User: A tryptophan sits on a helix at the site of interest in this target, the response regulator receiver domain-containing protein from Roseimicrobium gellanilyticum. How does a 75-residue minibinder meet it?

Target: MKLSTEDGFLAPAKGAKQSLASPYGHVRPRSDGPESRVIEEYEASDRQAMLAPPIQIYIVDDEPSVRAAYARLVRSAKMEPRTFCTVEEFLSTNVSDDHACIISDIKMPGSSGLALPGLLEKAGRHVPVIFTTAHDTPETRETAQRAGAAGFFRKPVDGQALLDAIEWALSKPPNHSVAH

Starting binder: DALAEAARRLARMVRLMRHPDPESVRTFLDFRVEAMARDHIRGNPGASEGERERIRREYAELGEAMWERYLRLRQ

In silico complex, binder last:
């Protein structure tokens, strides 16, 4: 058995930003007490998480095996997938833009996936688009950047990297004041 | 300023990348860095070619610094 104990590690942990901000700060006079406020914040945060809609993931790719693999991946992360074979099919379907992200192939029959960011912007829709492609060339990447893509991956895509990119693309600055 | 904001966003991205494949992280990082440089240059249409090249270099250096940070976080 491990002989020596790691006793020193029991010191009151640091790292937690002790919120050195005003532990005795200017109380809100109308508050009944600091601990009441903390409890309310905890419960409100928990309630908000339970009520938040699941992240909607629209998968636009003409290959059935890719659509199936991406759908399984995002479901495993508790996101709600919907799949589409073409850009036209996606655009003709009435879907929610709230908490949504698009994963699109670039080369497909019909319109290129590269058309999506521009068409969405023209329609006043603000849904981030992450591209995946079998051909990662400087030209393809540059074109995706000009199209306003939120991300770009070479197929085959690492599943965790894709999930992380989705969450990053959907993250807003912490506060509204940055929104505009 | 745009470069400082880019650095903050990229640092957050690097911290949020859990245990993905390094090649995928590099591809995504390079994509974001290049997009940010392009946006900075586009927002400065009067920039000379020398100024545009300096901007590209600054963002490339930021990208390499963030890649090294990612590698250290995986160690």
């Amino acid at each position: 058995m491990k002989l020596s104990t790691e006793d020193g590690f029991l010191a009151p942990a640091k790292g937690a930003k002790q919120s050195l901000a005003s532990p005795y700060g200017h109380v809100r006079p109308r508050s009944d007490g600091p601990e009441s406020r903390v409890i309310e914040e905890y419960e409100a945060s928990d309630r908000q998480a339970m009520l938040a809609p699941p992240i909607q993931i629209y998968i636009v790719d003409d290959e059935p095996s890719v659509r199936a693999a991406y759908a399984r991946l995002v479901r495993s992360a508790k996101m709600e997938p919907r799949t589409f074979c073409t850009v036209e099919e996606f655009l003709s379907t009435n879907v929610s833009d709230d908490h949504a992200c698009i994963i699109s192939d670039i080369k497909m029959p019909g319109s290129s996936g590269l058309a999506l960011p521009g068409l969405l912007e023209k329609a006043g829709r603000h849904v981030p688009v992450i591209f995946t492609t079998a051909h990662d060339t400087p030209e393809t990447r540059e074109t995706a950047q000009r199209a306003g893509a939120a991300g770009f991956f070479r197929k085959p895509v690492d599943g965790q990297a894709l999930l992380d990119a989705i969450e990053w693309a959907l993250s807003k600055p912490p506060n509204h004041s940055v929104a505009h | 300023d745009a470069l400082a904001e880019a650095a903050r966003r990229l640092a957050r991205m690097v911290r949020l990348m859990r245990h993905p494949d390094p090649e995928s992280v590099r591809t995504f990082l390079d994509f974001r860095v290049e997009a940010m440089a392009r946006d900075h240059i586009r927002g400065n249409p009067g920039a000379s070619e020398g100024e545009r090249e300096r901007i590209r270099r600054e963002y490339a250096e930021l990208g390499e610094a963030m890649w090294e940070r990612y590698l250290r976080l995986r160690q």

Advisor: Every structure and outcome here is computed rather than measured. The tryptophan, target Trp168, touches Arg9 and Met13 from the binder's first helix and Phe28 and Arg32 from its second. That second helix also lies against the target's strand from Gly151 to Arg154.

User: How does the binder substitution Ser24Leu fare?

Advisor: It ranks worse than the start. In the second helix, Ser24 rests against target Phe153, while the leucine variant has no reliable pose. The space may be too tight for a larger side chain.

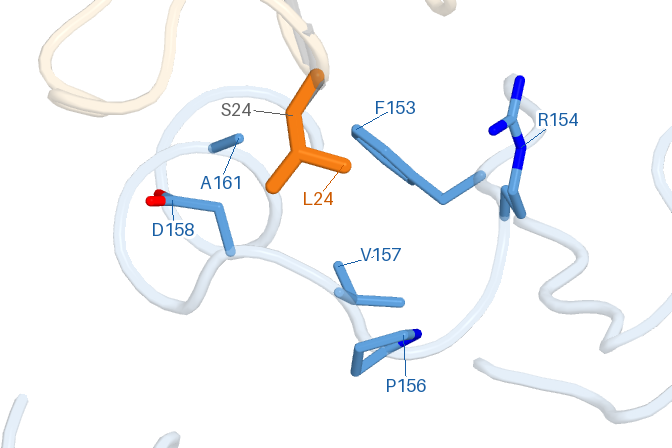
Ser24Leu on the earlier pose near target Phe153, with old side chains gray, new ones orange and target residues blue. Here and below, any dashes link polar atoms that lie close in one sampled model; the text follows the consensus of the predictions, so the two can differ.

User: What about Asp21Phe/Phe31Trp?

Advisor: The pair comes out far behind in the prediction. Asp21, in the loop between the helices, makes a backbone hydrogen bond to target Asp158. Phe31, in the second helix, nestles among target Arg141, Ala144, Gln145, Ala149, Gly151 and Phe152. Tryptophan might overfill that pocket, but the variant cannot be placed with confidence, and either substitution could be responsible.

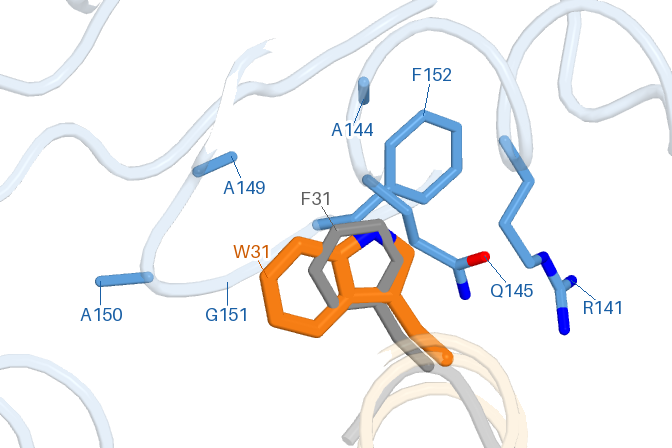
Phe31Trp on the earlier pose among target Ala144, Gln145 and Phe152.

User: And Arg18Lys/His19Gln?

Advisor: This is expected to hurt, and the pose becomes uncertain. Neither loop residue has a steady target contact to lose, so the contacts offer no explanation.

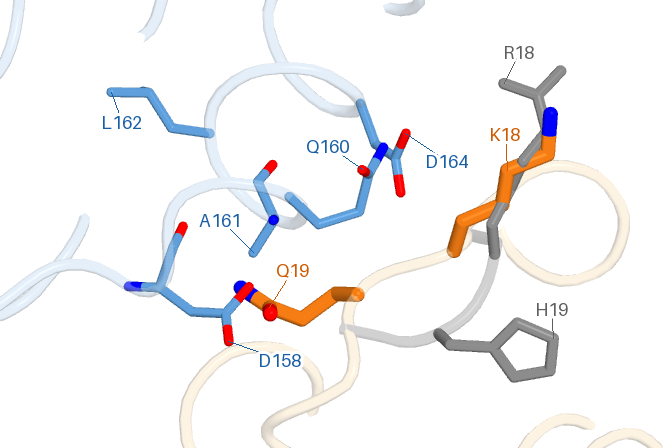
Arg18Lys/His19Gln on the earlier pose near target Gln160 and Asp164.

User: What does Met13Leu/Asp21Ser do?

Advisor: It is predicted to diminish binding. Met13 leans on target Trp168 and Asp21 on target Asp158, but the variant has no dependable pose. Branched leucine may follow the ring less well than methionine, though the two effects cannot be separated.

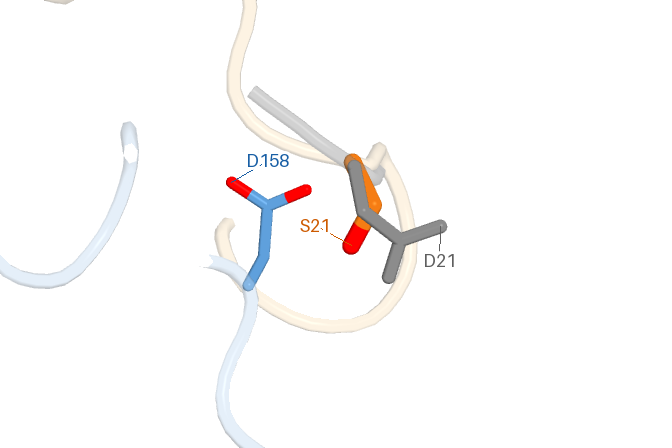
Asp21Ser on the earlier pose beside target Asp158.

User: How about Phe31Asn/Arg32Leu?

Advisor: That ranks far worse, with no convincing placement. Asparagine replaces the pocket's aromatic ring with a small polar group, and leucine cannot make Arg32's hydrogen bonds to the backbone of target Ala149 and Ala150. Either loss could matter.

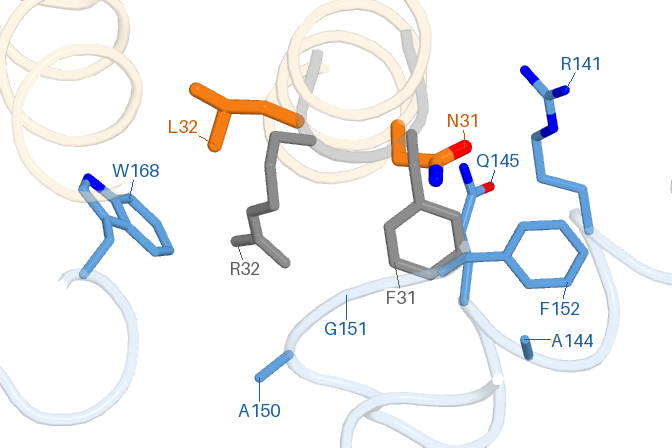
Phe31Asn/Arg32Leu on the earlier pose near target Ala150, Phe152 and Trp168.

User: Where does Pro20Ser/Asp21Leu land?

Advisor: It comes out far ahead in the prediction and becomes the running best. In the loop, Pro20 only rests on target Gln160 and Ala161, whereas Ser20 hydrogen-bonds to target Asp164 and the backbone of Ala161. Leu21 keeps the backbone bond to target Asp158, and binder Leu16 gains contact with target Asp164 and Glu167. Serine's new bonds and the removal of a negative charge beside an aspartate are both plausible contributors.

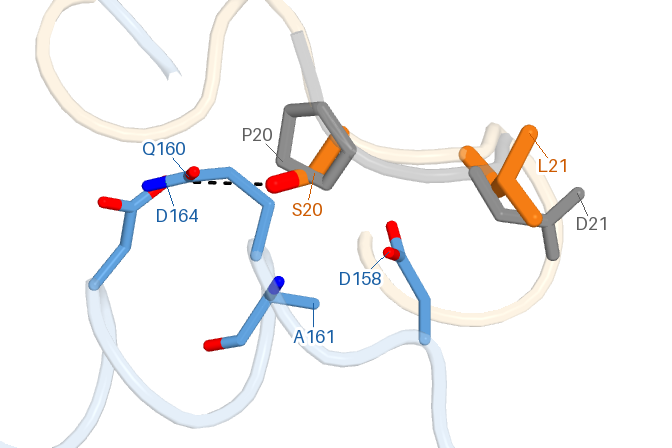
Pro20Ser/Asp21Leu with target Asp158, Ala161 and Asp164.

User: On that design, what happens with Met17Tyr?

Advisor: It is expected to hurt badly. Met17, in the first helix, lies against target Ala161 and Asp164. Tyrosine keeps both contacts and hydrogen-bonds to the backbone of target Ala165. However, the binder loses Leu21's bond to Asp158, Ser24's contact with Phe153 and Arg32's bond to Ala150, suggesting that the ring pushes its neighbors off the target.

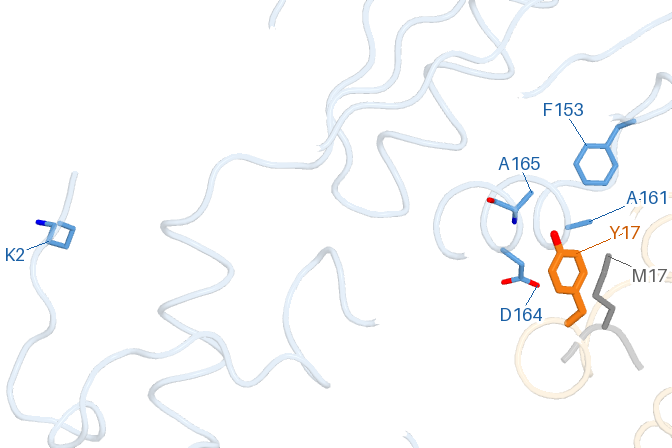
Met17Tyr with target Phe153, Ala161, Asp164 and Ala165.

User: And Met17Ile?

Advisor: Isoleucine also ranks far worse than the running best, leaving the pose unresolved. It is hydrophobic and similar in size to methionine, so branching near the backbone may be what fits poorly against target Ala161 and Asp164.

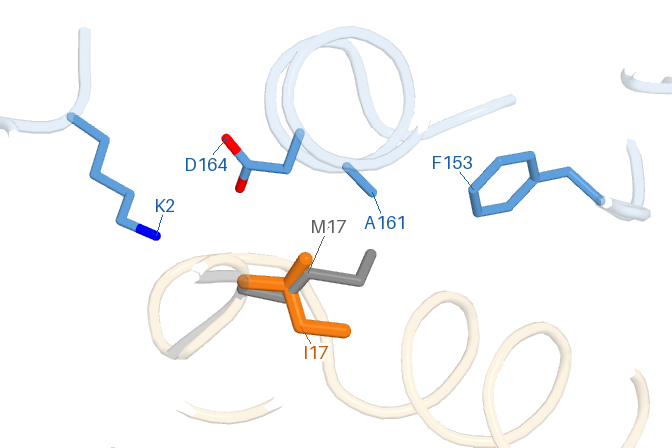
Met17Ile on the earlier pose near target Ala161 and Asp164.

User: What comes of Leu21Asp/Glu34His?

Advisor: The pair is predicted to boost binding, and both substitutions carry forward. In the second helix, His34 keeps glutamate's hydrogen bond to target Gln145 and adds close packing against it. The restored Asp21 touches target Asp158 without the backbone bond. Binder Arg9 gains a hydrogen bond to target Ser171, while Phe31 loses touch with target Arg141. Histidine's ring may help, although this round does not isolate it. Leucine at 21 is evidently dispensable here.

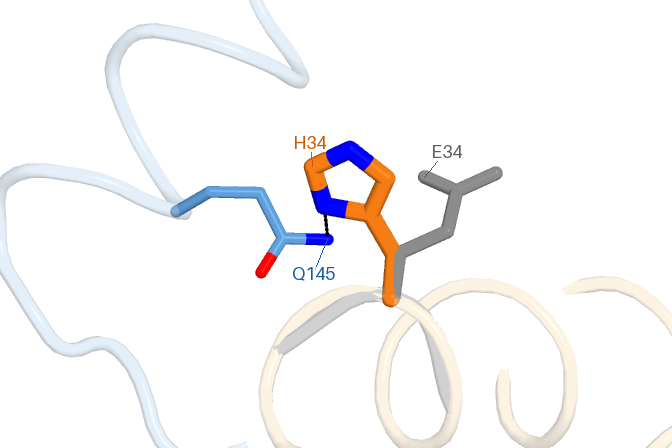
Glu34His beside target Gln145, with the old binder laid onto the new pose.

User: How does Met17Ala do?

Advisor: It falls far behind the running best in the prediction, with no trustworthy pose. Alanine probably leaves a gap over target Ala161 and Asp164. With the tyrosine and isoleucine results, this suggests the position needs a long, slender, flexible side chain.

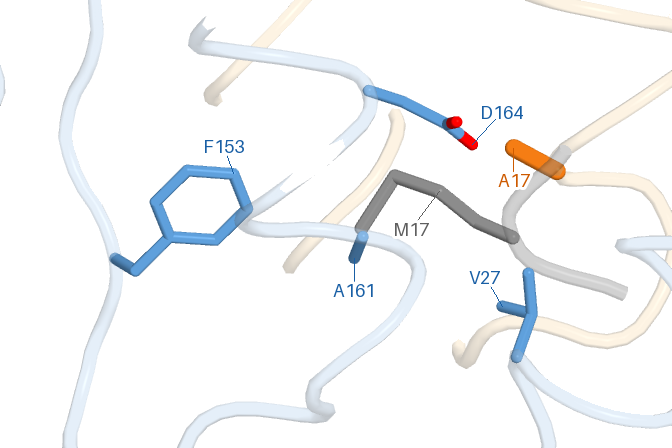
Met17Ala near target Phe153, Ala161 and Asp164.

User: What about Arg72Glu?

Advisor: It ranks about the same and is not kept. Neither side chain at this third-helix position steadily touches the target, which may be why reversing the charge matters so little. Arg9's hydrogen bond to target Ser171 disappears without evident cost.

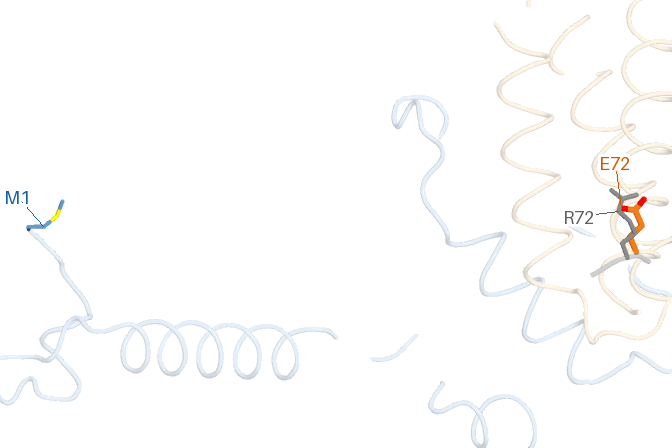
Arg72Glu with target Met1.

User: And Arg12Leu/Phe31Leu?

Advisor: Together they are predicted to diminish binding sharply, and no clear pose emerges. In the first helix, leucine cannot make Arg12's hydrogen bond to target Ser171. At 31 it may underfill the pocket. Their separate effects are unknown.

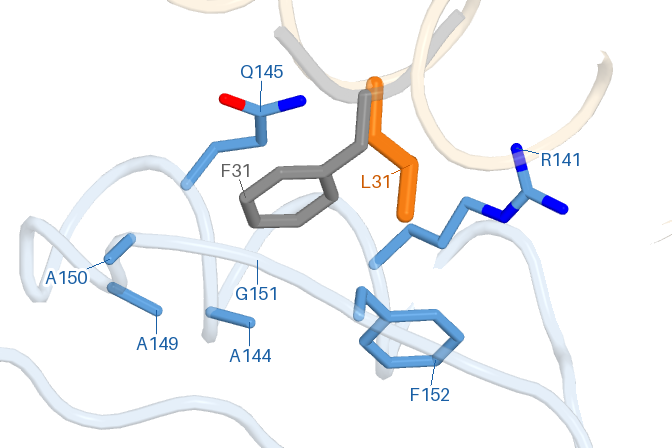
Phe31Leu on the earlier pose among target Ala144, Gln145 and Phe152.

User: What does Arg12Met do?

Advisor: It is expected to help and gives the new running best. Methionine trades the hydrogen bond to target Ser171 for packing against both Ser171 and Trp168. Binder Met17 also reaches target Phe153, although Leu16 loses target Asp164 and Ala35 loses a backbone bond to target Gln145. Covering more of the tryptophan with a flexible nonpolar chain plausibly outweighs those losses.

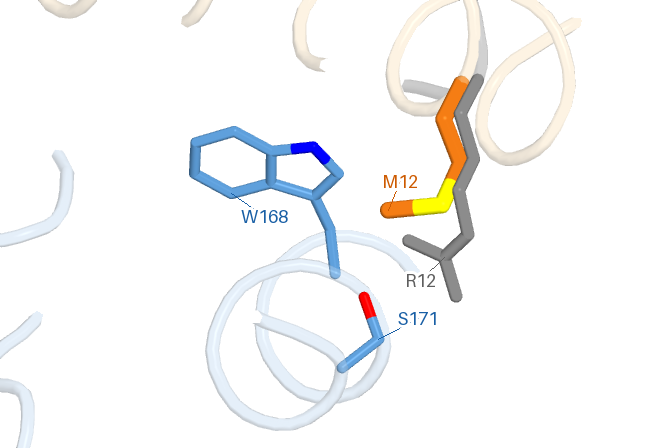
Arg12Met with target Trp168 and Ser171.

User: How does Arg9Phe compare?

Advisor: It ranks worse. Arg9 lies along target Trp168 and Lys172 and hydrogen-bonds to Ser171 and the backbone of Trp168. Phenylalanine instead touches target Ser171, Lys172 and Pro173, and the binder adopts a different pose. This edge of the site seems to need polar bonds as well as packing.

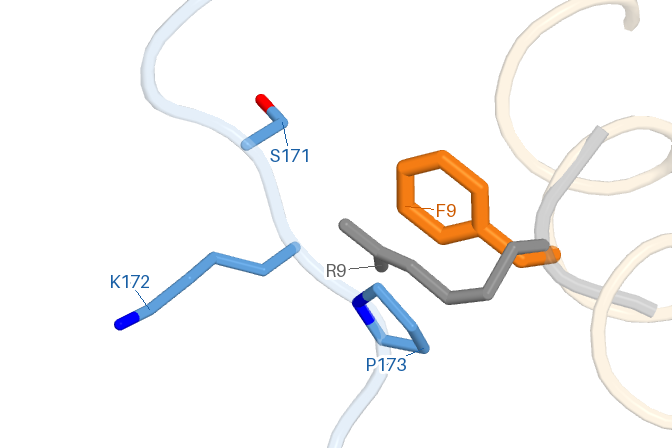
Arg9Phe near target Ser171, Lys172 and Pro173, with the old binder laid onto the new pose.

User: And Phe31Tyr/Arg32Leu?

Advisor: The prediction puts this pair behind the running best. Tyr31 keeps the pocket contacts and adds hydrogen bonds to the backbone of target Ala144, Gln145 and Ala149. Leu32 still touches target Trp168 but loses arginine's bonds to target Ala149 and Ala150. Binder Arg9 also loses a bond to Trp168's backbone, and Asp21 sits close to the like-charged target Asp158. Losing Arg32 may be the cost, but tyrosine is never tested alone.

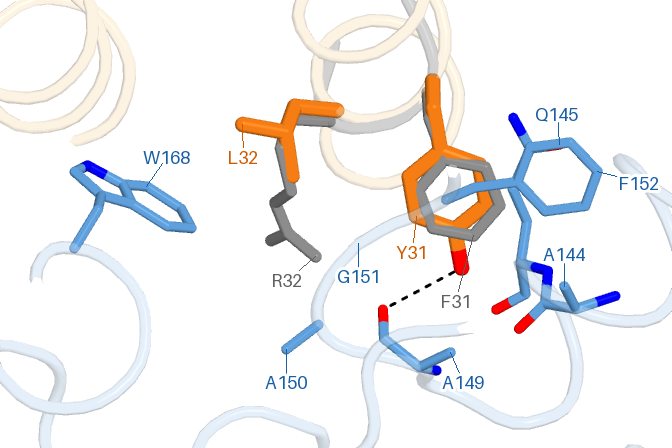
Phe31Tyr/Arg32Leu with target Ala144, Gln145, Ala149, Ala150 and Trp168.

User: Which design is best overall?

Advisor: The one carrying Arg12Met/Pro20Ser/Glu34His, with Asp21 restored. It ranks far better than the start, and its predicted interface is confident.

Final binder: DALAEAARRLAMMVRLMRHSDPESVRTFLDFRVHAMARDHIRGNPGASEGERERIRREYAELGEAMWERYLRLRQ

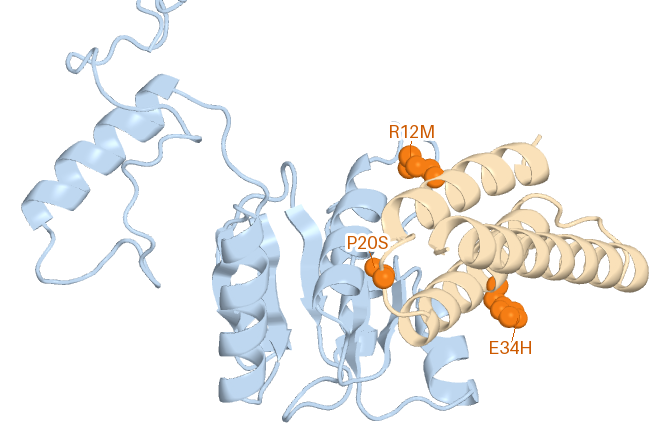
The final complex, target pale blue and binder pale orange, with side chains that differ from the start as orange spheres.

User: What does this target want from a binder?

Advisor: The predictions favor surrounding target Trp168 with nonpolar side chains, here binder Met12, Met13, Leu16, Phe28 and Met36. Arginines at 9 and 32 flank these, packing on the tryptophan while bonding to the target's backbone. Flexible Met17 and small Ser24 suit target Phe153, and Phe31 fills the pocket by target Ala144 and Phe152.

Around that core, the favored design has Ser20 bonding to target Ala161 and Asp164, and a salt bridge from Glu23 to target Arg154. It also carries His34, though that residue and Ser20 each arrive with a second substitution.

The predictions argue against aromatic, branched or tiny side chains at 17, leucine at 24 and phenylalanine at 9. Every variant replacing Phe31 or Arg32 also ranks worse, but always as a pair of substitutions, so keeping those two is the less certain advice.